The target is a rubrerythrin diiron-binding domain-containing protein from Thermincola.

Target sequence: MSFIEDLTSCLQEENNAVIDYLHLAANAPDEVSRRVILRISREKQRHADFLAWLLEGCEKSCAKAQDEDKQDKNARPRSRVQRTLKK

Starting minibinder sequence: MSEEEILRRLRRIVRELRRAAERSGSSARYLALDMVRVLDIVEGSERLRGAYRVVEERVLRAARALRHRPEEVRRYARRLIRRVERALAA

Backbone model:
């Protein structure tokens, strides 16, 4: 689904941004710059969490529509946040 | 969000981070993302705000290690966890 694919891509970019700002903060020349940049990294992490929550809800609705009540995917991890960094 | 809810969320994240840090195949980038979450929550907690500078230091050391020494990120995650757990027990 196009929306789910786009949302996943946005989540991946937010997770990448968290790491990019974290790297930038580690190289900051002074405490003020470091704290500002770390705050930005934390804000990106909050946005990623919102997107992950939304993505999970969309996928859950899609899975129900497929009528897979006996097809047990019980080990499907809530790992989208964990795996978005690999893209 | 109440302080009790903040601490409950923090305990959950720290527990998950500890399990990931113990697992040998855990992604260093994923550990770093969780460490940033912990830092954010620690700042917002009245009880744990005093630990912010130490937790921040661990996050920055993980960031410096992340690109070329990812195995060290696990060590910094463990140190962060111990500091937060000690503060939660106080």
């Amino acid at each position: 689904m196009s929306f789910i694919e786009d949302l996943t891509s946005c989540l991946q970019e937010e997770n990448n941004a968290v790491i990019d700002y974290l790297h930038l903060a580690a190289n900051a020349p002074d405490e003020v710059s470091r704290r500002v940049i770390l705050r930005i990294s934390r804000e990106k992490q909050r946005h990623a969490d919102f997107l992950a929550w939304l993505l999970e809800g969309c996928e859950k609705s899609c899975a129900k529509a497929q009528d897979e009540d006996k097809q047990d995917k019980n080990a499907r991890p809530r790992s989208r946040v964990q795996r978005t960094l690999k893209k | 969000m109440s302080e009790e809810e903040i601490l409950r969320r923090l305990r959950r994240i720290v527990r998950e981070l500890r399990r990931a840090a113990e697992r040998s195949g855990s992604s260093a980038r994923y550990l770093a993302l969780d460490m940033v979450r912990v830092l954010d929550i620690v700042e917002g907690s009245e009880r744990l705000r005093g630990a912010y500078r130490v937790v921040e230091e661990r996050v920055l050391r993980a960031a410096r290690a992340l690109r070329h020494r990812p195995e060290e990120v696990r060590r910094y995650a463990r140190r962060l966890i111990r500091r937060v757990e000690r503060a939660l027990a106080a």

All structures and binding effects described here were computed rather than measured, so however plausible, they remain predictions.

## Round 1

The binder mutation L80I was expected to enhance affinity, and the variant became the current lead. Position 80, in helix 4, made no persistent contact with the target as either leucine or isoleucine. The β-branched side chain may have altered packing within the binder, but the interface itself offered no explanation.

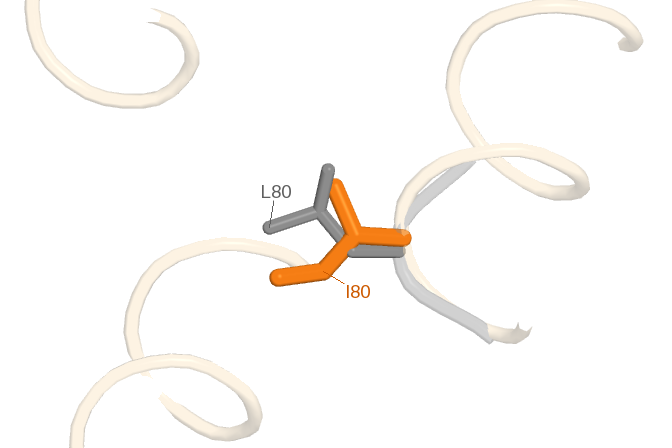
L80I, with no target residue near enough to draw; close-ups show the old side chain in gray, the new one in orange and target residues in blue. The close-ups each come from a single predicted structure, whose polar contacts are dashed; the text goes by what most predictions agree on, which may be fewer bonds.

## Round 2

L33R+A63V was expected to reduce affinity greatly and was discarded. In the current lead, L33 of helix 2 lay against target N15, V18, I19 and L85, while A63 of helix 3 touched target L22 and formed a backbone hydrogen bond with H23. The variant could not be placed reliably on the target. Adding charge and bulk at two partly nonpolar sites may have disturbed the fit, but neither mutation could be blamed individually.

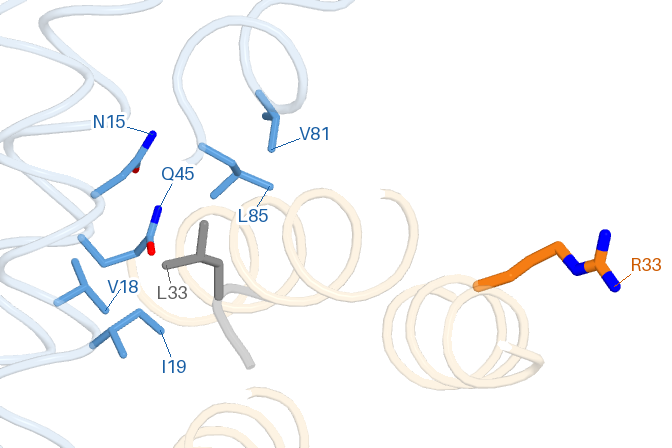
L33R, overlaid on the earlier design's pose, with target N15, V18, I19, Q45, V81 and L85.

## Round 3

With L33R+R58A, affinity was expected to stay about the same, so the current lead was retained. R33 exchanged the leucine's contacts for packing against target Q45, and position 58 in helix 3 had no lasting target contact in either form. Binder R67 gained a salt bridge to target D20, while several packing contacts elsewhere disappeared. These shifts may have offset one another. Arginine at position 33 was evidently tolerable in this setting.

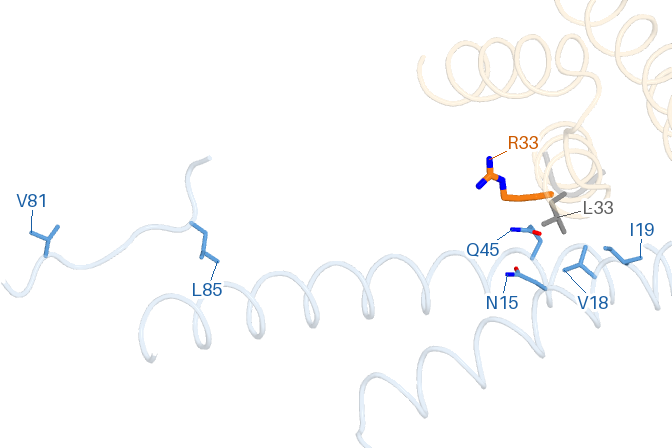
L33R with target N15, V18, I19, Q45, V81 and L85.

## Round 4

R29L+R37Q was expected to reduce affinity sharply and was not kept. Both arginines lay in helix 2: R29 hydrogen-bonded to target N16 and rested on I19, while R37 lay along target Q45 and formed a salt bridge with D49. No dependable binding mode emerged for the variant. Leucine has no side-chain hydrogen-bond donor and glutamine has no charge, so the combined loss of polar anchors was a plausible cause.

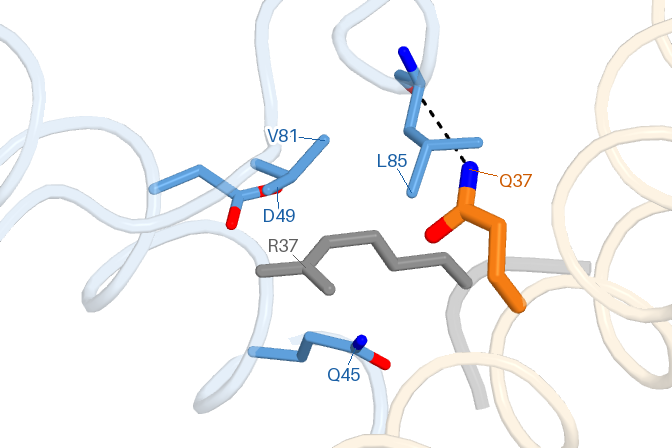
R37Q with target Q45, D49, V81 and L85.

## Round 5

L33R+D34M was expected to enhance affinity, and both mutations entered the current lead. This time R33 preserved the leucine's packing on target N15, V18 and I19 and added a hydrogen bond to N15, though the L85 contact was lost. Arginine suits such a mixed surface because it has an aliphatic stem and a polar tip. Binder E56 also gained salt bridges to target R34 and R35.

Binder position 34 did not engage the target before or after. Since L33R had brought no benefit in round 3, removing the neighboring negative charge may have helped R33 settle, but D34M was not tested alone.

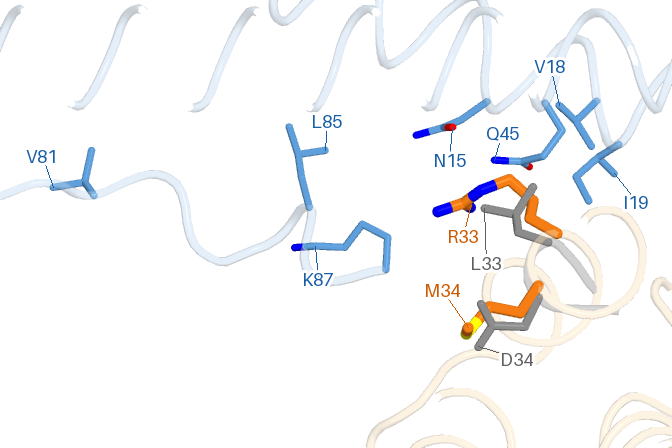
L33R+D34M with target N15, V18, I19, Q45, V81, L85 and K87.

## Round 6

For Y30F+D40S, the expectation was reduced affinity, and the pair was rejected. Neither aromatic residue at position 30 held a stable contact with the target. D40, in helix 2, had formed salt bridges with target R42 and R46, whereas S40 merely touched R42. Losing a carboxylate opposite this basic patch was the likelier cause, and a new hydrogen bond from binder Y52 to target R42 apparently did not compensate.

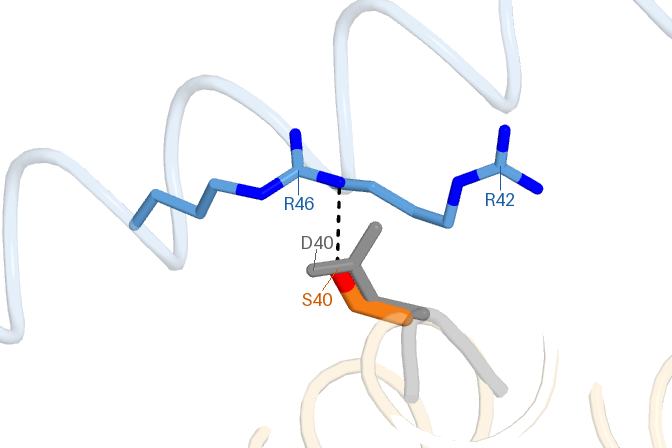
D40S with target R42 and R46.

## Round 7

R37I+L39I was expected to reduce affinity and was not carried forward. I37 still packed against target Q45 but lost both the packing and the salt bridge with D49. Further along helix 2, position 39 switched its contact from target L38 to R42. The result was consistent with a need for a long, positive side chain opposite D49, although two added β-branched residues could also have destabilized the helix.

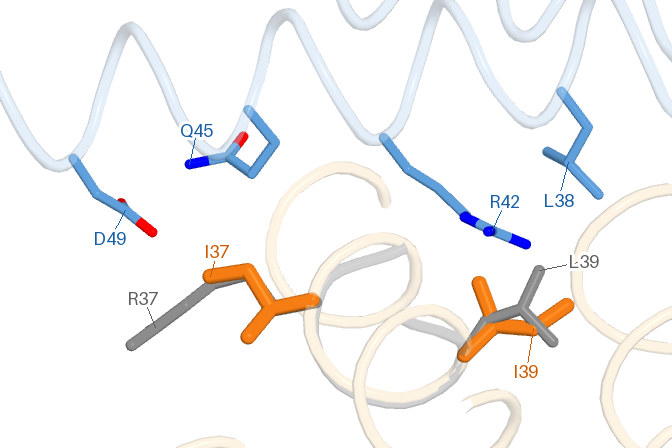
R37I+L39I with target L38, R42, Q45 and D49.

## Round 8

On its own, V36T was expected to reduce affinity, leaving the current lead in place. V36, in the middle of helix 2, had nestled against target V18, L22 and R42. Threonine kept V18 and R42 but lost L22, and the contacts of binder L60 and R64 with target A26 also lapsed. Because valine and threonine have nearly the same shape, the penalty probably came from putting a hydroxyl group against a largely hydrophobic surface.

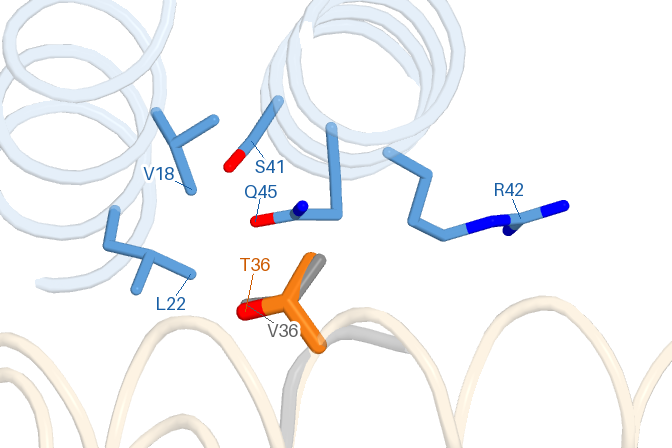
V36T with target V18, L22, S41, R42 and Q45.

## Round 9

A63V was expected to leave affinity essentially unchanged and was not adopted. Valine kept the contact with target L22 and packed against H23, in place of the backbone hydrogen bond seen with alanine. The site therefore seemed to have room for a slightly larger nonpolar residue without rewarding it. With both R33 and V63 tolerated here, the loss in round 2 apparently depended on the surrounding sequence, which then still included binder D34.

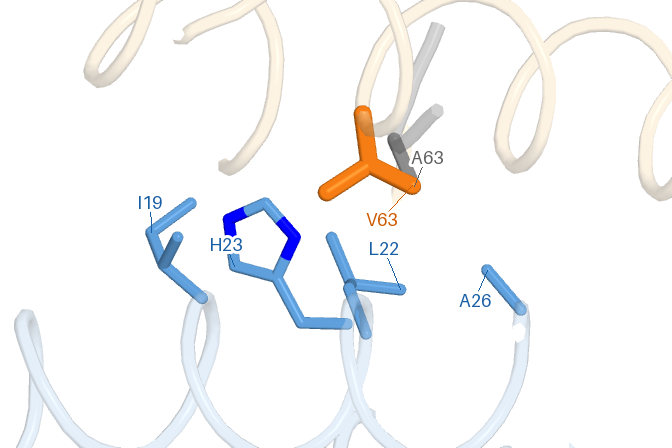
A63V with target I19, L22, H23 and A26.

## Round 10

R33Y+R37L was expected to reduce affinity by a large margin, and the current lead stood. Y33 kept the contact with target V18 and reached Q45, V81 and L85, but abandoned I19 and the hydrogen bond to N15. L37 touched target Q45 and R78, losing the salt bridge to D49. Both positions made backbone hydrogen bonds with Q45.

Other new contacts, including a salt bridge from binder E16 to target R78, suggested a shift toward the target's C-terminal segment. They apparently could not replace the interactions made by the two arginines.

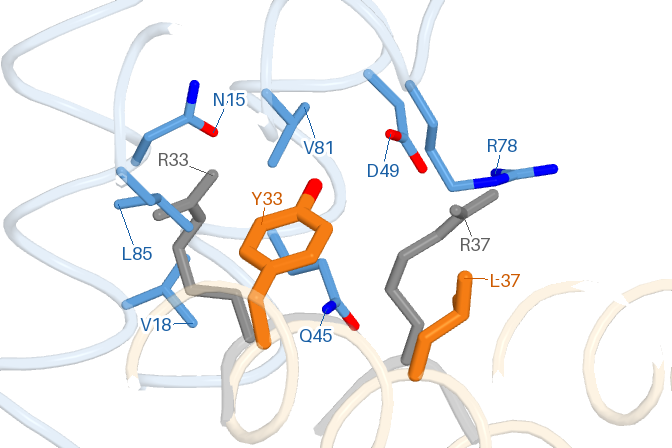
R33Y+R37L with target N15, V18, Q45, D49, R78, V81 and L85.

## Round 11

Y30D+V36S+R37F+A63E was expected to reduce affinity severely and was dropped. The variant had no well-defined placement on the target, so its contacts could not be assessed. Y30 had been free of persistent contacts, but V36S put a small polar residue against target V18 and L22, R37F removed the charge facing D49, and A63E brought a carboxylate beside L22. The V36S and R37F mutations echoed earlier unfavorable changes, though individual contributions could not be separated.

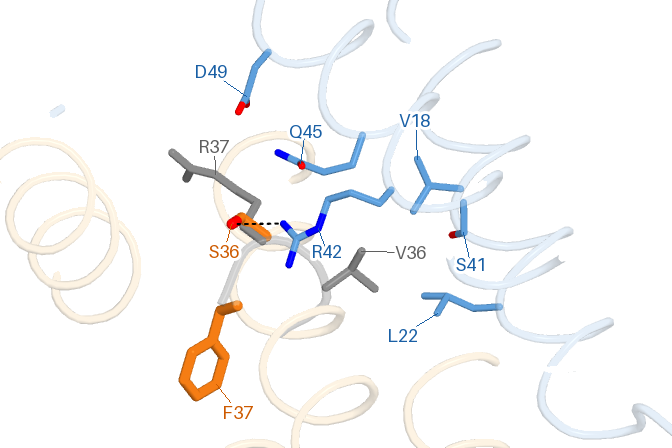
V36S+R37F with target V18, L22, S41, R42, Q45 and D49.

## Round 12

Y30D+A32V+V59L+A63V was expected to enhance affinity, and all four mutations passed into the current lead. A32, in helix 2, had only grazed target I19 and L22, whereas V32 packed against I19. In helix 3, L59 maintained the contact with target L22, and V63 lay against both L22 and H23. Position 30 remained without a stable target contact.

Three slightly larger aliphatic side chains may together have filled the space around target I19 and L22 more completely. A63V alone had been neutral, so the gain presumably involved the other mutations or their combination. Y30D, shared with round 11, was clearly tolerable here.

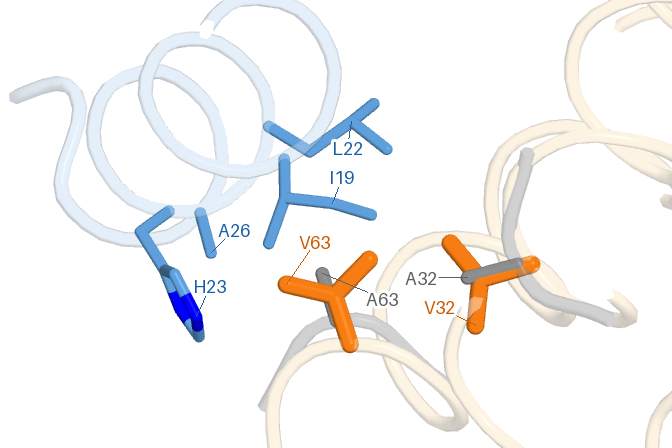
A32V+A63V with target I19, L22, H23 and A26.

## Round 13

No appreciable change in affinity was expected from R29Q+E43D+L60I+L66F, and it was set aside. Q29 still packed on target I19 but lost the hydrogen bond to N16. D43 kept the salt bridge to target R42 and added one to target R39. I60 added target A25 to its contacts with A26 and R34, and F66 touched I19 as leucine had. Small gains and losses may have balanced. The tolerance of Q29 also suggested that the N16 hydrogen bond was not indispensable.

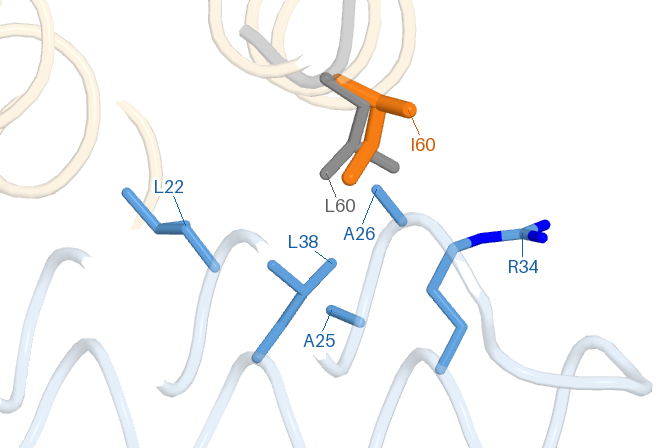
L60I with target L22, A25, A26, R34 and L38.

## Round 14

E46R+R58A was expected to have little effect on affinity, and the current lead was kept. Both binder positions lay in helix 3, and neither held a contact with the target before or after mutation. Even a charge reversal was thus accommodated away from the interface, in contrast to the charge removals opposite target D49 and R42.

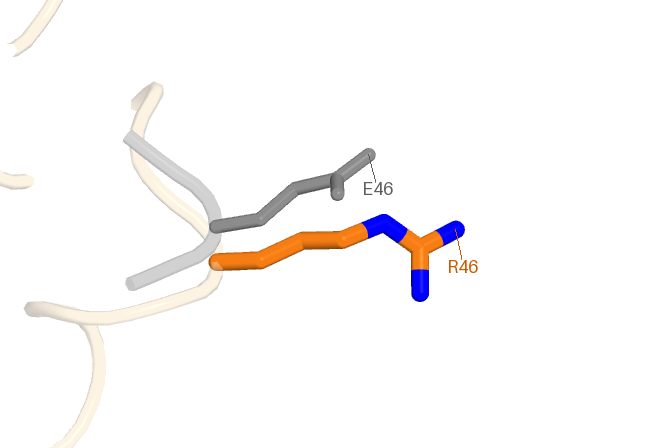
Binder E46R, with no target residue close enough to be shown.

## Round 15

After V63T+L66S, the expected affinity was comparable to that of the current lead, and neither mutation was retained. T63 preserved the packing on target L22 and H23. S66 lost the leucine's contact with target I19 and only brushed H23, while binder L60 gained a contact with target A25. Valine-to-threonine exchange appeared easier here than at position 36, perhaps because this part of helix 3 lay nearer the edge of the hydrophobic patch.

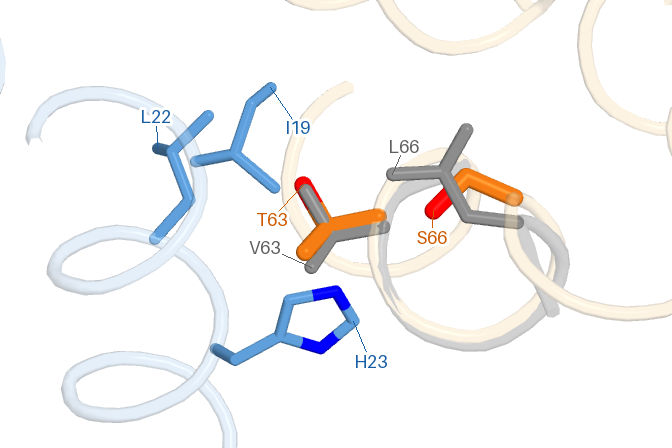
V63T+L66S with target I19, L22 and H23.

## Round 16

R53K+V63A was expected to leave affinity much as it was and was not taken up. K53 reproduced the arginine's salt bridge to target E31, along with its proximity to the like-charged target R34. A63 kept the L22 contact and restored the backbone hydrogen bond to H23. The neutral reversion supported the inference that V63 had contributed little to the gain in round 12.

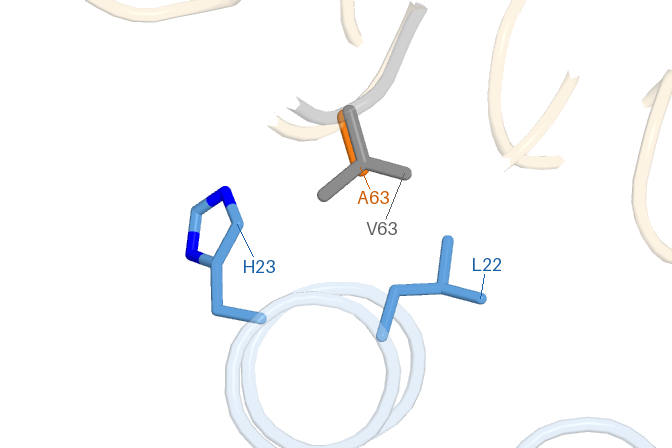
V63A with target L22 and H23.

## Final design and target preferences

The best design overall came from round 12 and carried Y30D+A32V+L33R+D34M+V59L+A63V+L80I. It had a confidently modelled interface and was expected to enhance affinity greatly over the starting design.

Final sequence: MSEEEILRRLRRIVRELRRAAERSGSSARDLVRMMVRVLDIVEGSERLRGAYRVVEERLLRAVRALRHRPEEVRRYARRIIRRVERALAA

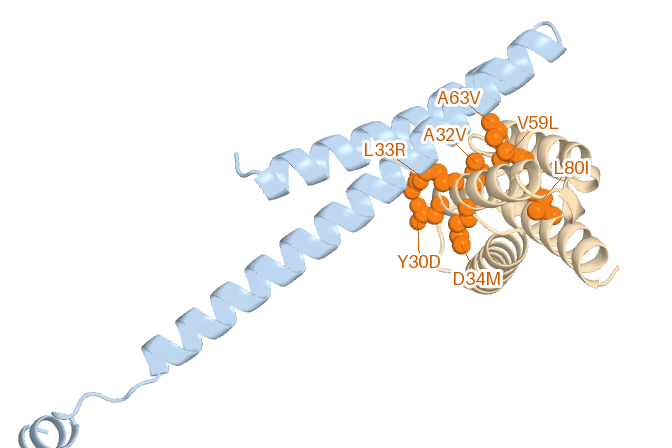
The final complex, with the target in pale blue, the binder in pale orange and side chains that differ from the start as orange spheres.

The predictions favored a hydrophobic center flanked by complementary charges, presented by binder helices 2 and 3. Target I19 and L22 were best covered by aliphatic residues at binder positions 32, 36 and 59. The evidence was clearest for V36, whereas V32 and L59 were tested only as part of a group. Binder R33 suited the mixed surface of target N15, V18 and Q45, with a benefit seen when it was introduced alongside M34.

Around this center, the predictions favored binder R37 opposite target D49, and acidic residues at binder positions 40 and 43 facing the basic patch of target R42 and R46. The periphery was more permissive: binder position 53 accepted R or K opposite target E31, position 60 accepted L or I, position 63 accepted A, V or T, and position 66 accepted L, F or S.

The changes to avoid were a polar residue at binder position 36, loss of the carboxylate at position 40, and replacement of R37. Only the first was isolated, but every variant lacking R37 was predicted to bind more weakly, including the one that gained contacts with the target's C-terminal segment.